# Reading a nanobody interface, one edit at a time

The target is a CTCK domain-containing protein from Clupeocephala.

Target sequence: MCFSFHLGTLDNKCTVQKNSTFLVSNGCISSAPVEITSCSGLCETSSIYSAEANALVHSCSCCQEMTTTKKEATLTCPDGSNISHSYIYIGSCGCKASDCSGQSTSLRRRRRRL

Starting nanobody sequence: EVQLVESGGGLVQAGDSLRLSCTASGRTSSILLTAWFRQAPGKEREFVSVITWRTRTTDYADSVRGRFSISADSAKNTVYLQMNSLKPEDTAVYYCAVYTGTEFANINRLSDWTHWGQGTQVTVSS

Backbone model:
Amino acid sequence: MCFSFHLGTLDNKCTVQKNSTFLVSNGCISSAPVEITSCSGLCETSSIYSAEANALVHSCSCCQEMTTTKKEATLTCPDGSNISHSYIYIGSCGCKASDCSGQSTSLRRRRRRL
Amino acid sequence: EVQLVESGGGLVQAGDSLRLSCTASGRTSSILLTAWFRQAPGKEREFVSVITWRTRTTDYADSVRGRFSISADSAKNTVYLQMNSLKPEDTAVYYCAVYTGTEFANINRLSDWTHWGQGTQVTVSS
């Protein structure tokens, strides 16, 4: 289920957002920021009568990744050693069809991040 | 906890140089990153430069690259911002900030930076 919202802008398109971010894992940190990606934007929904179904047909879509690649970054740990940290890089975003009935089901809610 | 004090601001002419200092006190051993941000009147606070303590790697915003230089002195718990070839558009309050967290540090998300100084004014006149 997609959630649409506005943050005081007029940019409604589902697009890739890029942020420079230091990766941190178990006290290890990347020596330079890496580009971290996400999908953000609005997607269409509709409720339309279908004569074939003789019922309302619902159409929902979510802004999500269309293509991804795997990237690696080197993190430096407190003892001076290095580790490799794998992360997902989004190449493109788009509106993908989803179930309007609440496809995001009863997965146990994790502790909310601040 | 961690406290930060900036110094070195002032009024200068275009083309001049200034050196800002940010001295940390308290629980400084947890600091992973120290950065400089600036805020001009009527604008959002923006990233200027960052240094990693572990590797001393530096990065800069494009608007200051080649003119500003960040460095650190671990003995004094102090980070410096050497600002050369100053322009009127560099006029702002300059803030130092540190990252002591355990998760991602998005440079432009101000809430990720865990401690901030009070700021020092830099004014560059034509």

All structures here are computed, and every effect on binding is a prediction that no experiment has tested.

## CDR2 and the target loop around S31

The first variant is T55→V, in the binder's CDR2 (numbering is sequential along each chain, with no antibody scheme). T55 lies against target S31 and T76. The edit is predicted to destabilize the complex, so the starting design remains the incumbent, the best design so far and the basis for the next edit. The variant cannot be placed reliably on the target. Valine has nearly the shape of threonine but carries a methyl in place of the hydroxyl, which suggests that polarity matters beside these polar target residues.

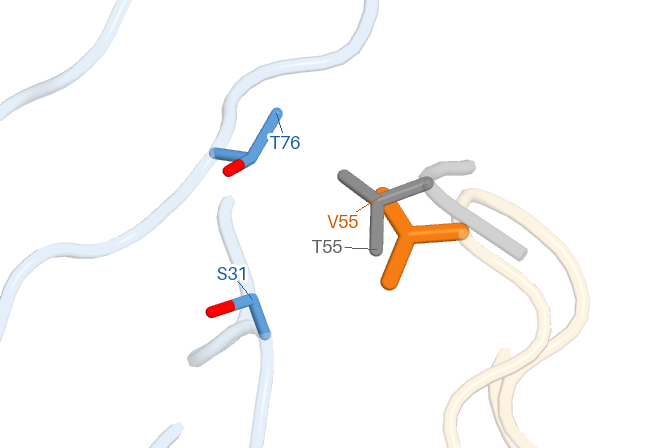
Binder edit T55→V beside target S31 and T76, with the old side chain in gray, the new one in orange and target residues in blue. Only one of the repeated predictions is pictured each time, with dashes for its possible hydrogen bonds; the text follows the consensus of the predictions, so the two can differ.

Next comes T52→N, at a threonine that touches target F22. The modelled interface improves, and this variant becomes the incumbent. N52 gives up the contact with F22 and hydrogen-bonds to the backbone of target S30 and S31, while binder R54 gains a contact with target I29. The longer side chain probably reaches this loop more easily, and its amide is a natural partner for exposed backbone.

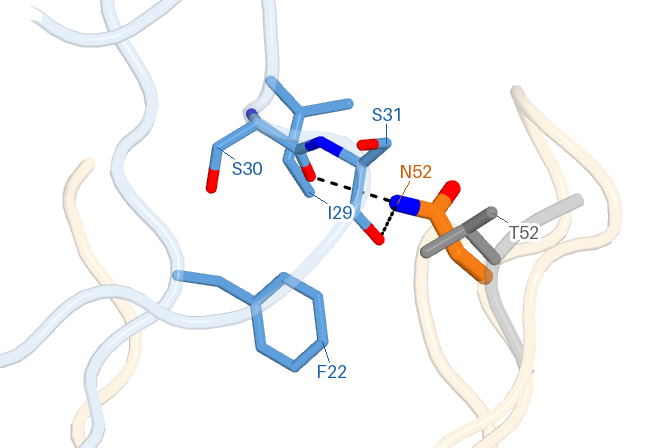
Binder edit T52→N with target F22, I29, S30 and S31.

T57→L replaces a threonine that, in the incumbent, rests on target S31 and hydrogen-bonds to its backbone. The modelled interface deteriorates, and T57 stays. No dependable arrangement emerges for this variant. Leucine is larger and lacks the hydroxyl, and this edit alone cannot tell us which difference matters.

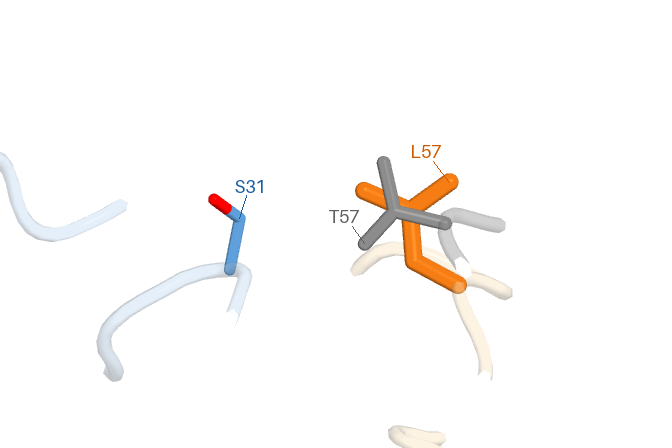
Binder edit T57→L next to target S31.

## CDR1 and CDR2 around target I29

In CDR1, L32→I alters a side chain that contacts target I29. Predicted stability is essentially unchanged, and the incumbent keeps its leucine. I32 meets the same target residue, so this hydrophobic contact seems indifferent to where the side chain branches.

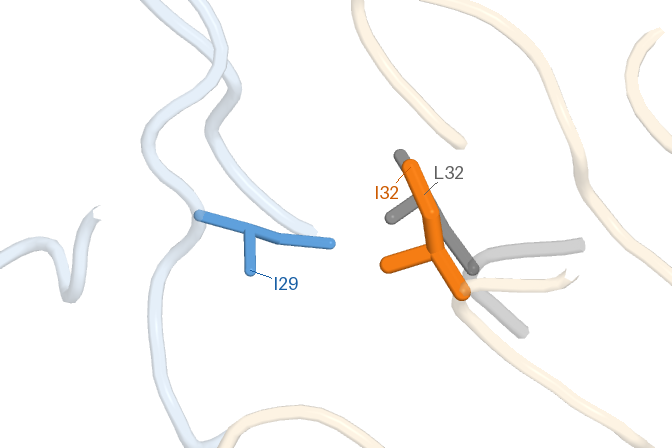
Binder edit L32→I next to target I29.

L32→H puts an imidazole ring in place of that same leucine beside target I29. This is predicted to destabilize the complex severely, and the edit is dropped. The variant has no trustworthy placement from which to read contacts. Taken with the isoleucine result, it suggests that target I29 needs an aliphatic neighbor and is poorly served by a flat, polar ring.

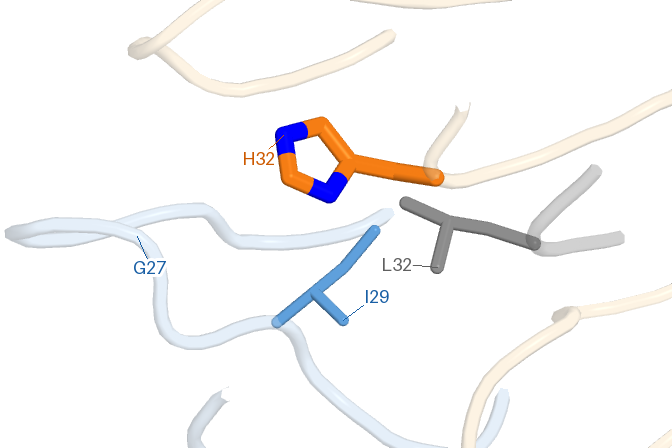
Binder edit L32→H with target G27 and I29.

R54→G removes a CDR2 side chain that hydrogen-bonds to the backbone of target G27 and T76 and lies along target I29, T76, C77 and P78. The modelled interface deteriorates sharply, so R54 is retained. How the glycine variant would sit is uncertain. Arginine bridges stretches of the target that are far apart in sequence, offering both a long stem and a tip rich in hydrogen-bond donors. Losing that bridge is the likely cost, although glycine may also loosen the loop.

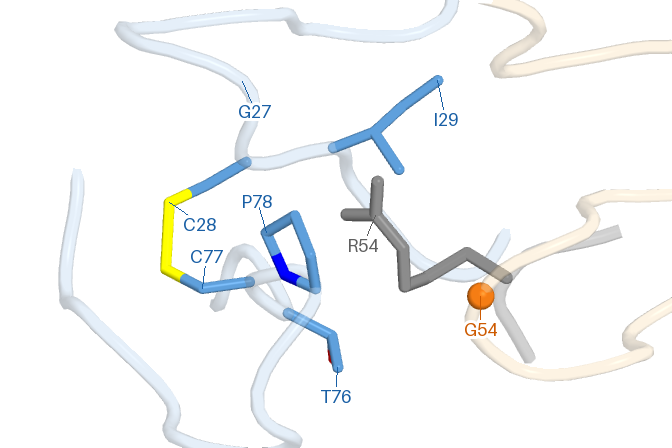
Binder edit R54→G with target G27, C28, I29, T76, C77 and P78.

N52→L exchanges the amide that bonds to the backbone of target S30 and S31 for a hydrocarbon of similar size. The modelled interface holds about level, and N52 remains. L52 nestles against target I29 and S31, while binder R54 loses its contact with target I29 and binder T55 loses its contact with target S31. Nonpolar packing can apparently substitute for the hydrogen bonds. What asparagine and leucine share, and threonine lacks, may be the reach and shape to meet this loop.

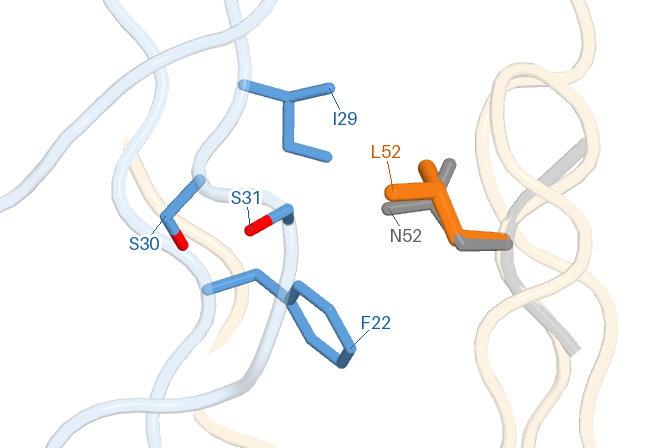
Binder edit N52→L with target F22, I29, S30 and S31.

With N52→K, the same partner of target S30 and S31 becomes long and positively charged. A large destabilization is predicted, and the incumbent stands. No binding geometry can be assigned with confidence. A space that accepts asparagine or leucine may be too short for lysine, or may partly bury its charge close to binder R54.

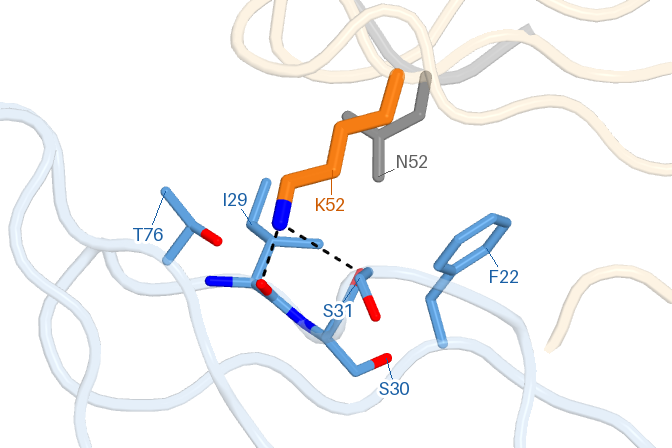
Binder edit N52→K with target F22, I29, S30, S31 and T76.

Back in CDR1, L33→H changes a leucine that touches both F22 and I29 of the target. The modelled interface deteriorates greatly, and L33 is kept. The contacts of the histidine are unresolved, but the result echoes that at binder position 32. Target F22 and I29 present a hydrophobic surface, where the ring nitrogens would probably lose water without finding new hydrogen-bond partners.

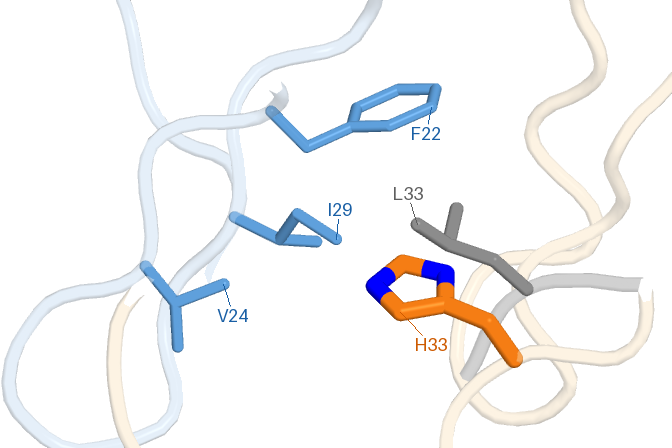
Binder edit L33→H with target F22, V24 and I29.

## CDR3 along target T21 to V24

F104→N replaces a CDR3 aromatic ring that leans on target T21 and L23. The edit is predicted to stabilize the complex, and it joins N52 in a new incumbent. N104 still touches those target residues and adds a hydrogen bond to the backbone of target V24. The likely lesson is that this site, just past the end of a target strand, rewards a partner for its backbone more than it rewards hydrophobic bulk.

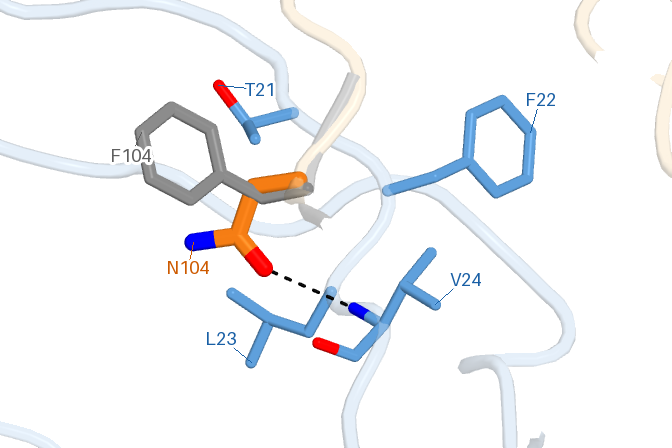
Binder edit F104→N with target T21, F22, L23 and V24.

T102→S takes a methyl group from a residue that only grazes target V24. The modelled interface neither improves nor deteriorates appreciably, so T102 stays. Serine makes the same marginal contact, and the methyl presumably contributes little.

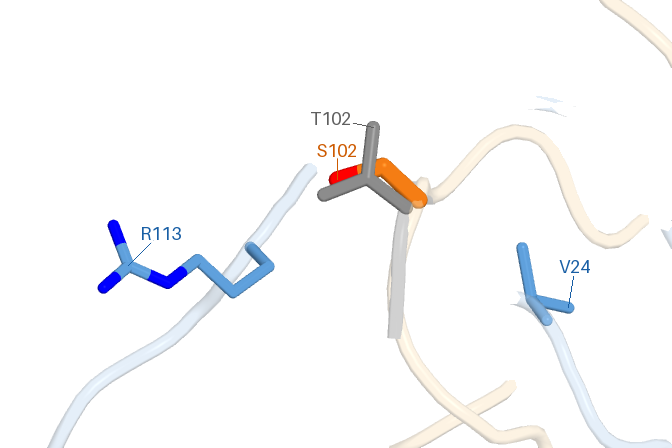
Binder edit T102→S with target V24 and R113.

A105→L enlarges a residue whose backbone hydrogen-bonds to the backbone of target F22. The modelled interface improves, giving an incumbent with N52, N104 and L105. Leucine preserves the backbone bond and now also packs against F22. That added nonpolar contact is the probable gain: one binder residue can engage the target strand through both its main chain and its side chain.

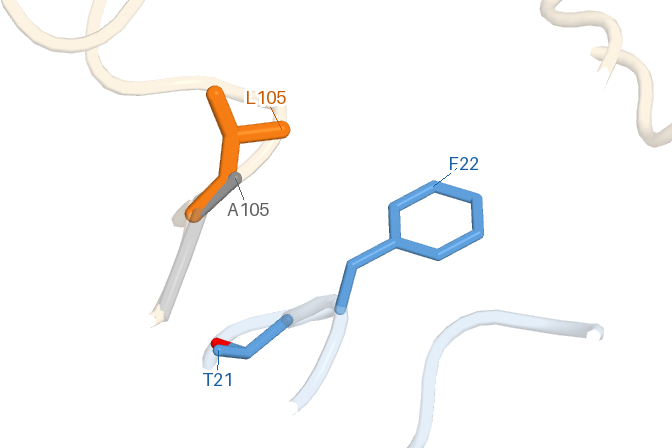
Binder edit A105→L with target T21 and F22.

## The CDR2 edge at target S31

T57→V acts on a threonine whose contact in the present incumbent is a hydrogen bond to the backbone of target S31. Little change in stability is predicted, and the edit is not carried forward. V57 rests against S31 without that bond. Since a residue of threonine's size can manage here without a hydroxyl, the earlier leucine result more likely reflects bulk or shape, although the variants were built on different incumbents. Notice also that the same exchange was unfavorable at binder position 55, so even nearby threonines must be judged separately.

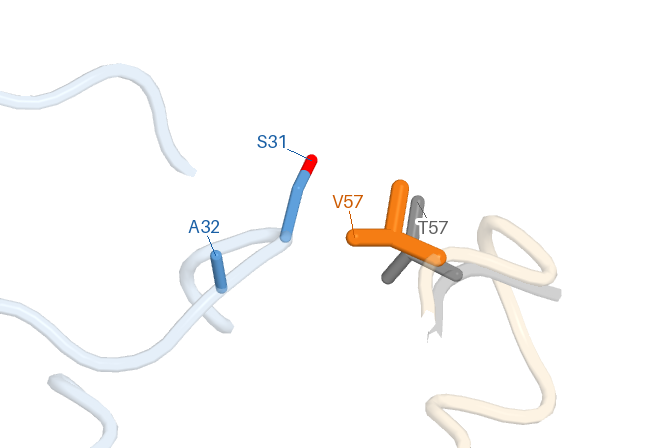
Binder edit T57→V with target S31 and A32.

## CDR3 beside target F22 and V24

N104→F restores the original ring where asparagine touches target T21 and L23 and bonds to the backbone of target V24. The reversal is predicted to destabilize the complex, and N104 is retained. F104 contacts target T21, L23, V24 and H85, but the hydrogen bond is gone. Broader packing apparently does not repay that loss, and the preference for asparagine holds with either alanine or leucine at binder position 105.

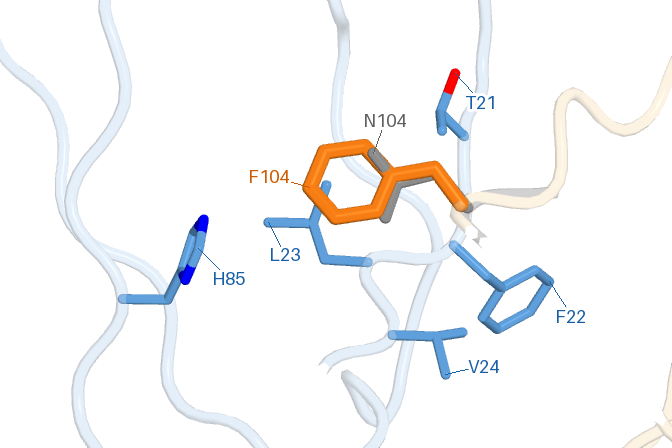
Binder edit N104→F with target T21, F22, L23, V24 and H85.

L105→D introduces a carboxylate where leucine lies against target F22 and pairs with its backbone. The modelled interface deteriorates steeply, so L105 stays. The variant yields no convincing bound arrangement. Aspartate could in principle make the same backbone bond, so its side chain is the likely problem. Alanine is tolerated and leucine preferred, whereas a charge would be costly to strip of water beside the aromatic ring.

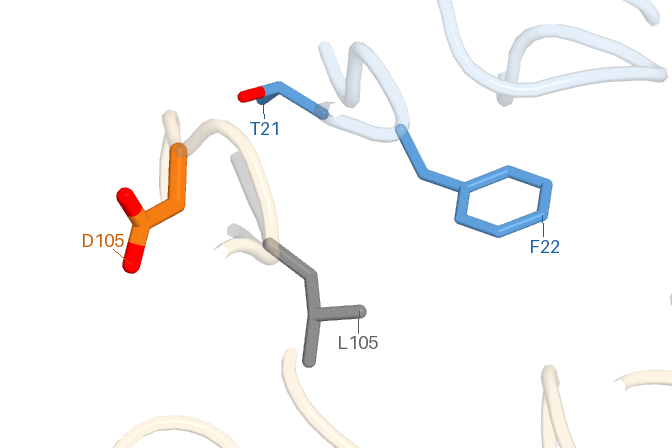
Binder edit L105→D, laid onto the incumbent's pose, with target T21 and F22.

T102→S now returns on the incumbent that carries L105, where T102 still only brushes target V24. Once more, predicted stability hardly moves, and threonine remains. S102 is just as peripheral, which supports the view that the interface depends little on this methyl group.

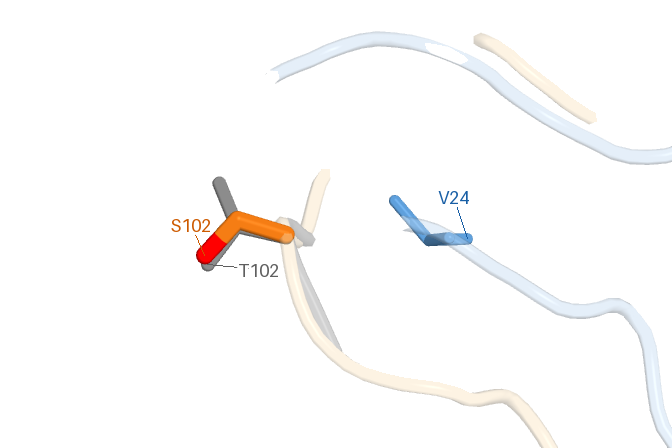
Binder edit T102→S next to target V24.

E103→P changes the neighboring glutamate, which also has only a glancing contact with target V24. The edit is predicted to destabilize the complex strongly, and E103 is kept. P103 remains at the fringe of V24. Elsewhere, binder Y99 gains a contact with target V24, and binder T57 trades its hydrogen bond to the backbone of target S31 for packing on that residue. These small shifts do not explain so large an effect. Proline restricts the backbone and removes its NH, so it may disfavor the CDR3 shape that presents binder residues 104 to 107.

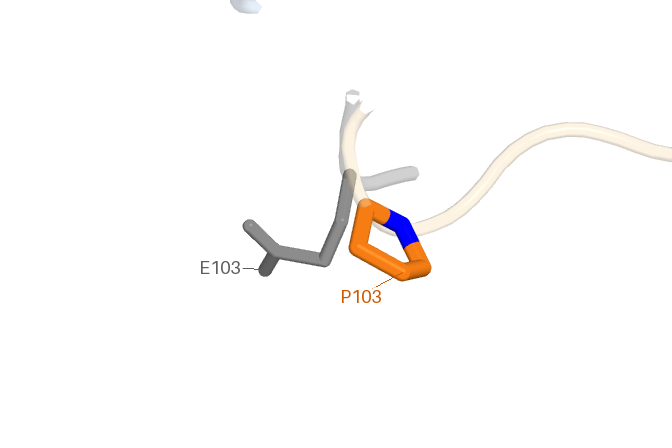
Binder edit E103→P, with no target residue close enough to be drawn.

## The whole interface

The best design overall carries T52→N + F104→N + A105→L. Together these edits are predicted to stabilize the complex greatly relative to the start, although confidence in the modelled interface is only moderate.

Final nanobody sequence: EVQLVESGGGLVQAGDSLRLSCTASGRTSSILLTAWFRQAPGKEREFVSVINWRTRTTDYADSVRGRFSISADSAKNTVYLQMNSLKPEDTAVYYCAVYTGTENLNINRLSDWTHWGQGTQVTVSS

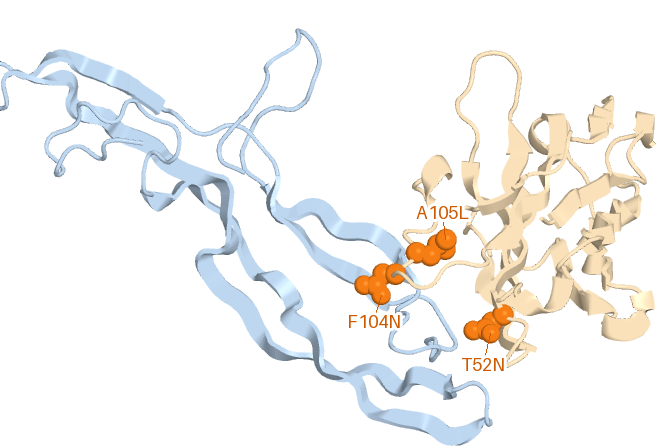
The whole final complex, with the target in pale blue, the binder in pale orange and the side chains that differ from the start as orange spheres.

The predictions favor a binder that covers target F22 and I29 with aliphatic side chains. Binder L33 touches both, leucine or isoleucine serves at position 32, and L105 joins V50 and I107 around target F22. Binder L105 and I107 also pair with the target strand through the backbone of F22 and S20. In the final model, binder N106 hydrogen-bonds to target N19 and binder D59 touches target P33, but positions 50, 59, 106 and 107 were never varied, so their preferences are unknown.

Around this hydrophobic center, the predictions favor polar residues that reach target backbone: binder R54 for target G27 and T76, and binder N104 for target V24. Binder position 52 suits a medium-sized, uncharged side chain, either asparagine or leucine. Threonine is preferred to valine at 55, while either fits at 57, and threonine or serine will do at 102.

The edits they disfavor in the binder are histidine at 32 or 33, lysine at 52, aspartate at 105, leucine at 57, phenylalanine at 104 and removal of the R54 side chain. They also warn against proline at 103, even though that position scarcely meets the target.